# Side-chain changes in a minibinder against an InsO family transposase

The target was a transposase InsO family protein from Actinomycetes.

Target sequence: MRGRGFPEDDVGRRADTRPDLVLRDFRPDPSAVDIRWCGDITYIPTDEGWLYLATVIDIASRRVVGRATADHLRTELVADALRAACHQRRPAGSVIFHSDRGCQYTSLELALLADQLGVRLSAGRTGQCWDNALAESFFAALNNELIGIQPWPSRSAAHTAIFEWIESWYNLDRLHSSLDDRSPADYEAALAA

Starting binder: RRLTNRERFYRHLRRLFRRYRGSFPAEFAARFRENFPDDDPGPGFASRREYLEFIREFFRYIR

The two are predicted to dock like this:
């Protein structure tokens, strides 16, 4: 089972035995890229119905390292995002993947994938911890700068715009005060120097 | 002299506009040049809703 140094925070559900390994470490740490990742799901309205965006964000650099969209909220959505992050980053050691306790993140399917990828799953105890603040910051930026409240004409249009916004603006050029006014990419480049 | 994120995003939109200029209908391209001059948006959008509607239309063309 798990070690006694981890808090007990559930009542017998399989994925619910995961400890919160990152609760006190949500502030950026220049030495900690590809050590701690945070997952979340964002809902985008379209005339075809909801588009769901799963993101994997590096807690230290704020960089989106994995993303996937779907017309459903099944575990495959978050699994695809995590797989994409591992493919892109190819981390040398195990990564802690932190999430809320949503059913997509507590499923057996995700736990098996994480084990295959060498990723350690972690979950927050409440909705008011540091993981919510990081996810809310990303969602606020996306909503204020691109998505808004009106539906997109299609899921495909929203998907294309979101991926362009993430890859060429958010990751490469958008400044964050928590990174001393650097973009995620510039912050990561400075760590490599 | 540090640019805000809003100013940097406008610079990013101008870069995308040049990169994908063949993708925009002529009437939309004219509206883009009017709203996003090189230094800063000119006479601006009346509301955040109007701005976001324009941005969403922009991104529909850059496929």

All structures and outcomes below were predicted computationally, and none was tested by experiment.

## Trial 1: tyrosine in place of Asn5 and Phe9, serine in place of Leu52 and Glu53

The starting binder was the first reference, the best design so far. In its first helix, Asn5 hydrogen-bonded to the backbone of target Leu175, and Phe9 lay against target Trp165 and Trp169. In its third, Leu52 touched target Leu146 and Glu53 hydrogen-bonded to target Gln150.

Judged against the reference, the changes conferred diminished predicted binding. The pose shifted, Tyr5 lacked the backbone bond, Tyr9 kept only Trp169, and neither serine held a contact, probably being too short.

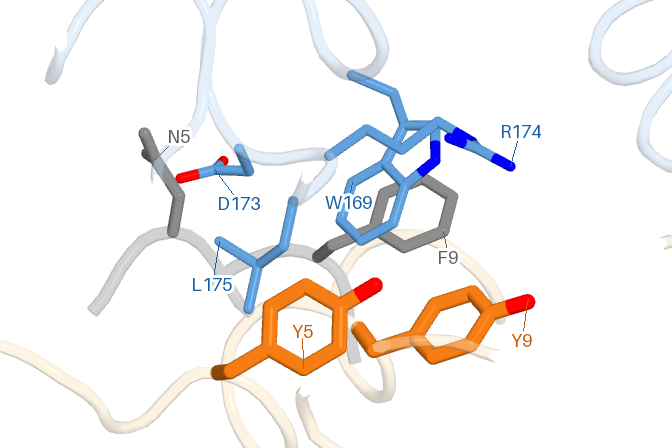
Tyrosines in place of Asn5 and Phe9 near target Trp169 and Leu175, overlaid in the new pose, with old side chains gray, new ones orange and target residues blue. In every panel, a dashed line is a polar contact in that particular model; the discussion ignores those that don't recur across predictions.

## Trial 2: leucine in place of Asn5, asparagine of Arg15, glutamate of Leu16, valine of Arg60

Besides Asn5, the changes removed Arg15, which had no stable contact, Leu16, which grazed target Glu164, and Arg60, which rested on target Pro153.

Together they pushed predicted binding sharply downward. No reliable pose emerged. Leucine cannot form a side-chain hydrogen bond, and Glu16 may have repelled Glu164.

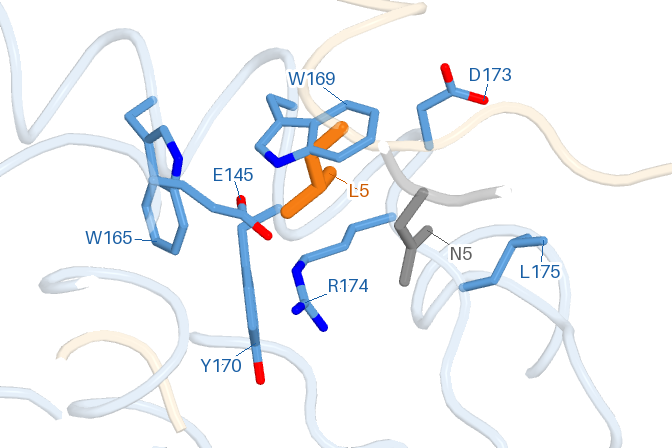
Leucine in place of Asn5 near target Trp169 and Leu175, overlaid on the reference pose.

## Trial 3: methionine in place of Asn5, asparagine of Leu52, serine of Arg56, tyrosine of Arg60

Arg56 had bonded to the backbone of target Gln150 and leaned on target Trp152. The other three residues met target Leu175, Leu146 and Pro153.

The variant was predicted to bind much worse. Its placement was uncertain, perhaps because both helices were disturbed at once.

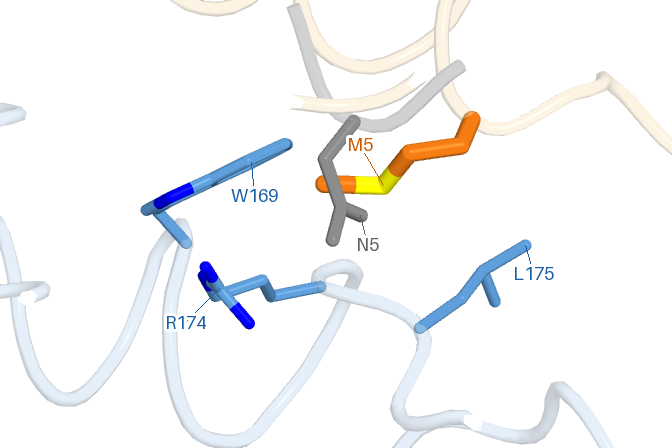
Methionine in place of Asn5, with target Trp169, Arg174 and Leu175.

## Trial 4: phenylalanine in place of Leu52

Leu52, in the binder's third helix, had touched only target Leu146.

In terms of predicted binding, phenylalanine made the binder far superior, and this design became the reference. The ring reached target Asn144, Leu146, Ile147 and Gly148, apparently covering a hydrophobic patch too broad for leucine. Binder Tyr51 gained a bond to the backbone of target Glu145 and Phe59 reached target Trp152, although Arg48 and Arg56 lost hydrogen bonds.

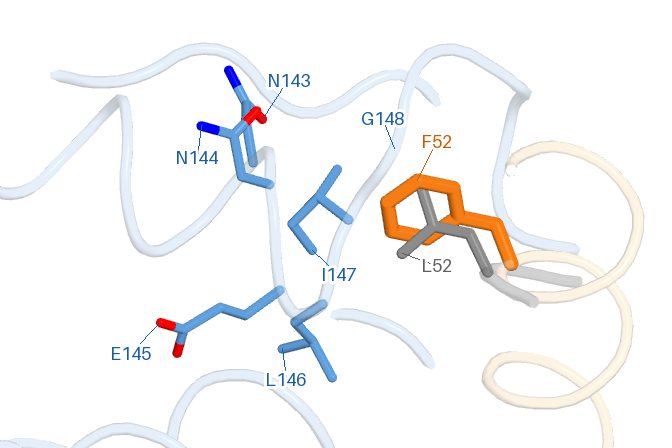
Phenylalanine in place of Leu52, with target Asn143 through Gly148.

## Trial 5: glutamine in place of Arg2 and His12, tyrosine of Phe9, phenylalanine of Tyr51

Arg2 had formed a salt bridge with target Asp181, while His12 bonded to target Glu164 and lay on Ser168 and Trp169. Phe9 met the two tryptophans, and Tyr51 the Glu145 backbone.

Relative to the reference, predicted binding was greatly diminished, with no dependable pose. Losing Arg2's charge and Tyr51's hydroxyl may have contributed.

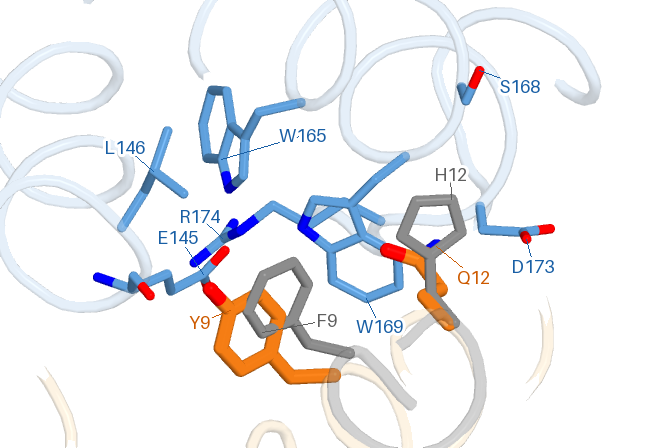
Glutamine in place of His12 and tyrosine in place of Phe9 near target Trp165, Ser168 and Trp169, overlaid on the reference pose.

## Trial 6: alanine in place of Asn5, phenylalanine of Arg8, isoleucine of Phe9, histidine of Phe52

Arg8 had lain along target Trp169 and Leu175 and bonded to the Asp173 backbone. Binder Asn5 and Phe9 gripped the same region, and Phe52 covered the Leu146 patch.

These changes drove predicted binding far downward. The binder could not be placed reliably, possibly because two backbone bonds were forfeited and polar histidine suited the patch poorly.

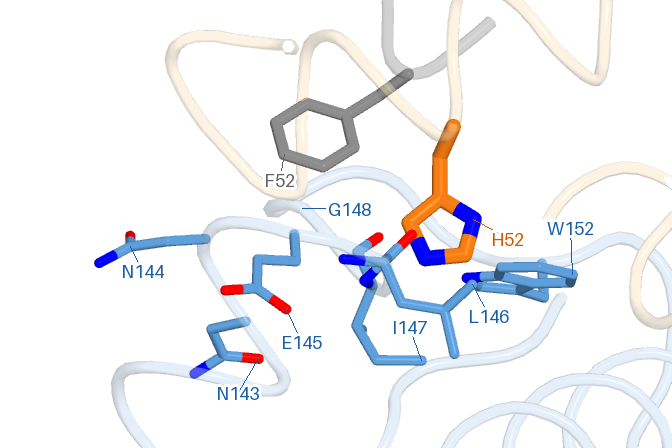
Histidine in place of Phe52 near target Leu146 and Ile147, overlaid on the reference pose.

## Trial 7: phenylalanine in place of Arg8, arginine of Phe9

This exchanged two binder neighbors that both touched target Trp169.

The variant was expected to bind much worse and lacked a credible pose. Their order seemed to matter, with a hydrogen-bond donor facing target Asp173 and a ring facing the tryptophans.

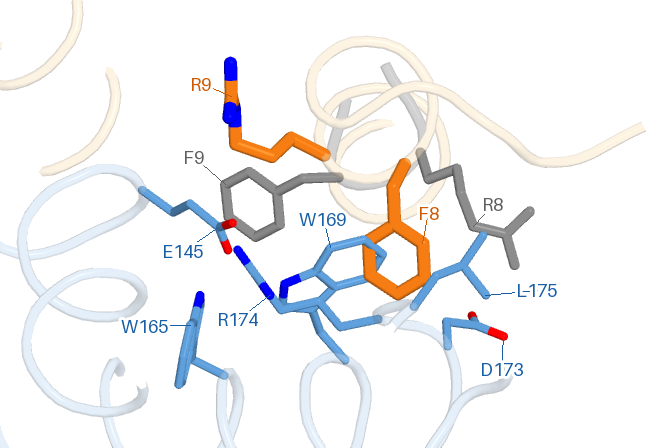
Phenylalanine in place of Arg8 and arginine in place of Phe9 near target Trp169 and Asp173, overlaid on the reference pose.

## Trial 8: glutamate in place of Asn5, methionine of Arg8, glutamine of Arg48, tyrosine of Arg60

Asn5 and Arg8 had bonded to the target backbone, Arg48 brushed target Asn144, and Arg60 met target Pro153.

The changes presumably left the binder far inferior in predicted binding, and its pose was unresolved. Removing three positive charges and adding a negative one may have been unfavorable against this acidic surface.

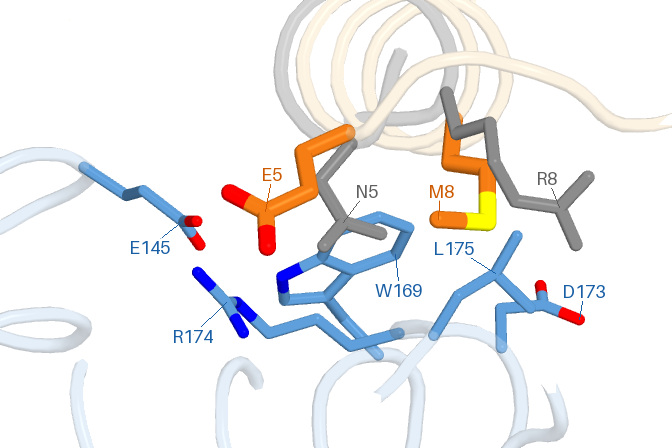
Glutamate in place of Asn5 and methionine in place of Arg8 near target Asp173 and Leu175, overlaid on the reference pose.

## Trial 9: glutamine in place of Arg63

The binder's last residue had only skimmed target Thr160.

Judged against the reference, glutamine conferred essentially no change in predicted binding and was not retained. It settled on target Ala157 and Thr160, and binder Arg11 gained a salt bridge to target Asp173, but these peripheral contacts apparently added little.

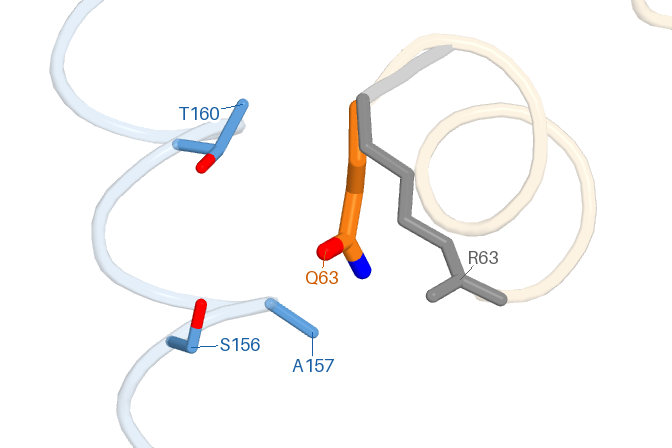
Glutamine in place of Arg63, with target Ser156, Ala157 and Thr160.

## Trial 10: methionine in place of Phe9, histidine of Arg48

Phe9 had spanned target Trp165 and Trp169, whereas Arg48 scarcely reached target Asn144.

The pair pushed predicted binding steeply downward. Met9 kept only Trp169, and His48 had no lasting contact. A flexible chain probably replaced the flat ring poorly, though neither change was tested alone.

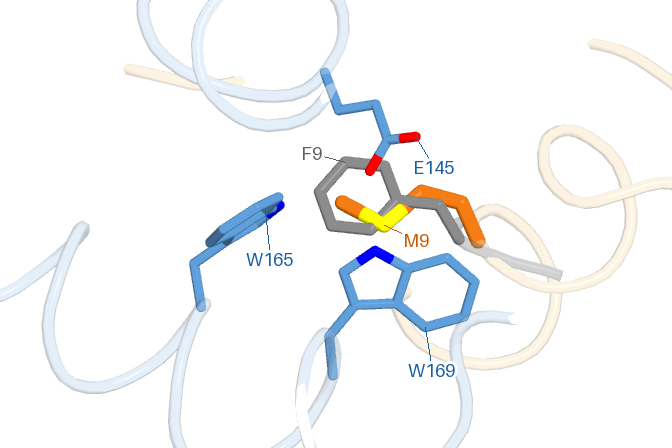
Methionine in place of Phe9, with target Glu145, Trp165 and Trp169.

## Trial 11: phenylalanine in place of His12, glutamate of Arg49, threonine of Arg60, glutamine of Arg63

His12 had contacted target Glu164, Ser168 and Trp169. Arg49 had no stable partner, Arg60 met target Pro153, and Arg63 grazed target Thr160.

The variant was predicted to bind better and became the reference. Phe12 lay against all three of histidine's partners, Glu49 brushed target Gln150, Thr60 kept Pro153, and Gln63 bonded to target Ser156 and the Ala157 backbone. Binder Arg19 and Tyr20 engaged Glu164, while Arg2 lost its salt bridge. Hydrophobic packing by Phe12 plausibly helped, but its contribution was not isolated.

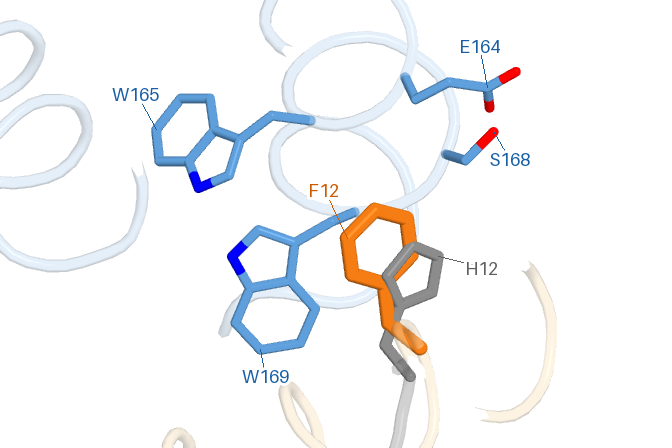
Phenylalanine in place of His12, with target Glu164, Trp165, Ser168 and Trp169.

## Trial 12: arginine in place of Asp40

Asp40 sat in a binder loop without steady target contact.

In terms of predicted binding, arginine left the binder on par with the reference and was not kept. It also made no stable contact, which probably explained the result, although binder Arg11 again paired with target Asp173.

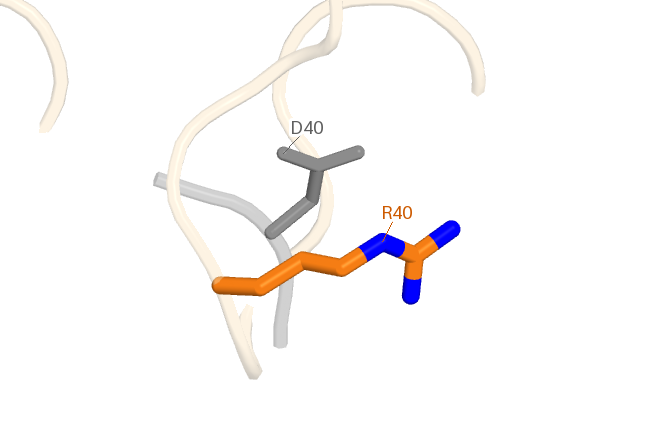
Arginine in place of Asp40, with no target residue close enough to draw.

## Trial 13: histidine in place of Arg2, glutamine of Arg8, phenylalanine of Leu16 and Tyr20

Arg2 had bonded to the backbone of target Asp181, and Arg8 held target Asp173 by both a backbone bond and a salt bridge. Leu16 and Tyr20 met target Glu164.

Against the reference, the changes conferred greatly diminished predicted binding. His2 and Phe20 lost contact, Phe16 stayed on Glu164, and Gln8 retained only target Trp169. Shorter, neutral glutamine probably could not anchor Asp173.

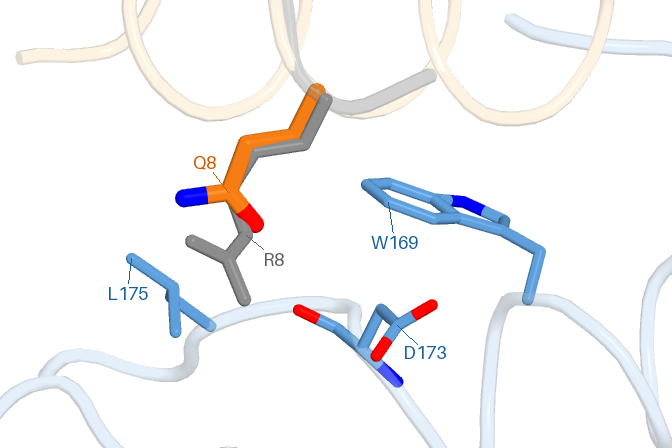
Glutamine in place of Arg8, with target Trp169, Asp173 and Leu175.

## Trial 14: leucine in place of Arg56 and Phe59

Arg56 had rested on target Trp152 and Pro153, and Phe59 on target Leu146, Trp152, Thr160, Ala161 and Glu164.

The leucines sent predicted binding far downward. Both kept Trp152, but beyond it Leu59 reached only Ala161, and binder Phe9 lost target Trp165. The smaller side chains probably underfilled this surface.

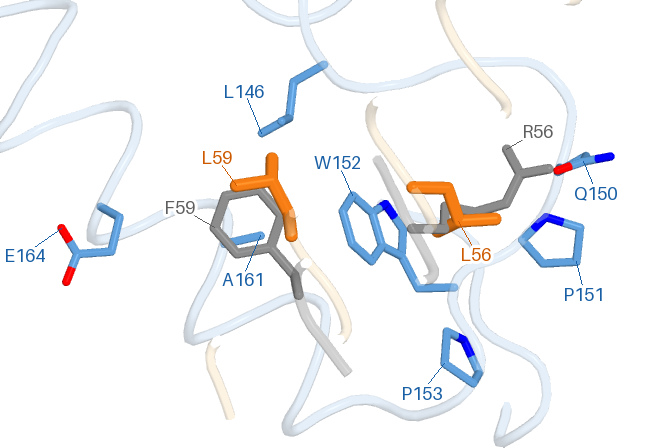
Leucines in place of Arg56 and Phe59 near target Trp152, Pro153 and Ala161.

## Trial 15: histidine in place of Tyr20, arginine of Pro43

Tyr20 had hydrogen-bonded to target Glu164, while Pro43 lay in a binder loop without a stable partner.

The variant was predicted to bind better and became the reference. Neither new residue steadily touched the target. Binder Arg11 paired with target Asp173 and Arg56 met target Gln150, but other contacts disappeared, so the contacts did not explain the gain.

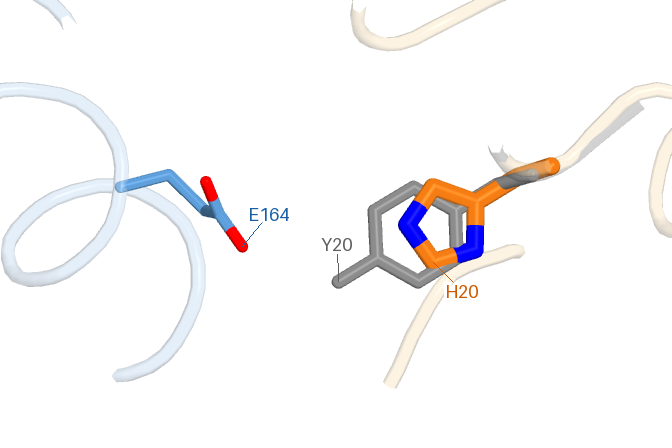
Histidine in place of Tyr20, with target Glu164.

## Trial 16: leucine in place of Arg8, isoleucine of Phe59

Arg8 had held target Asp173, Trp169 and Leu175, and Phe59 covered target Trp152, Thr160, Ala161 and Glu164.

For predicted binding, the pair made the binder inferior to the reference. Leu8 preserved the packing but neither bond to Asp173, which binder Arg15 now engaged instead of Arg11. Ile59 traded Glu164 for target Ala157. Hydrophobic contact alone seemed an incomplete substitute for arginine and the ring.

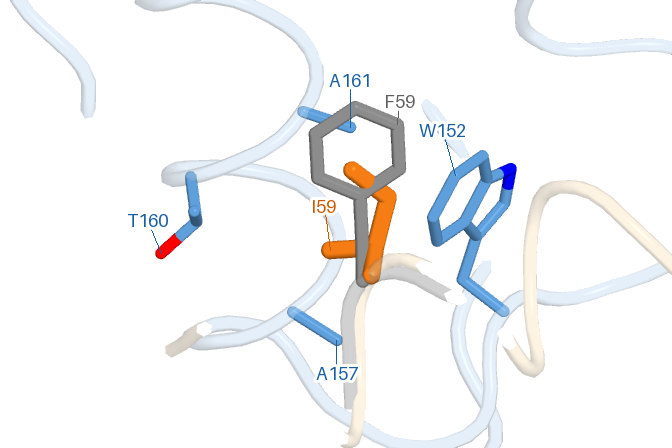
Isoleucine in place of Phe59 near target Trp152, Ala157, Thr160 and Ala161, overlaid in the new pose.

## The final design and the target's preferences

The best design came from trial 15 and retained the changes of trials 4 and 11. It was predicted to bind far better than the starting binder, through a confidently modelled interface.

Final binder: RRLTNRERFYRFLRRLFRRHRGSFPAEFAARFRENFPDDDPGRGFASREEYFEFIREFFTYIQ

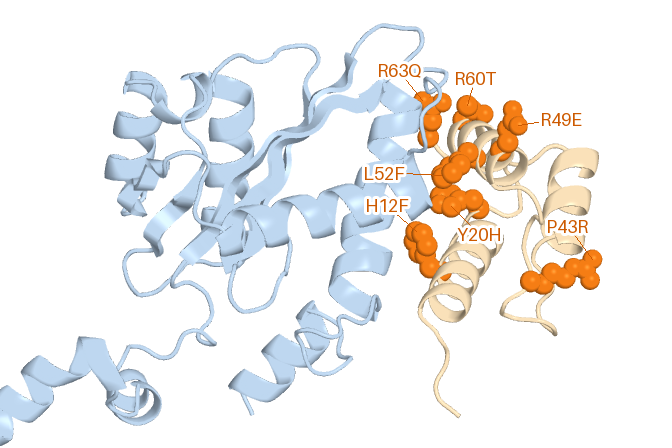
The final complex, with the target pale blue, the binder pale orange and side chains differing from the start as orange spheres.

The predictions favored aromatic binder residues on two target surfaces: Phe9 and Phe12 around Trp169, and Phe52 and Phe59 across Leu146, Ile147 and Trp152. Phe52 was the only change shown to help by itself. Around these rings, the favored design kept Asn5 and Arg8 bonded to the backbone of target Leu175 and Asp173, positive side chains facing Asp173 and Glu164, and the long Arg56 against Trp152.

The predictions disfavored smaller or more polar replacements for those phenylalanines, and the removal of Asn5 or Arg8, although these changes were always tested in combination. Single changes at binder positions 40 and 63 made little difference.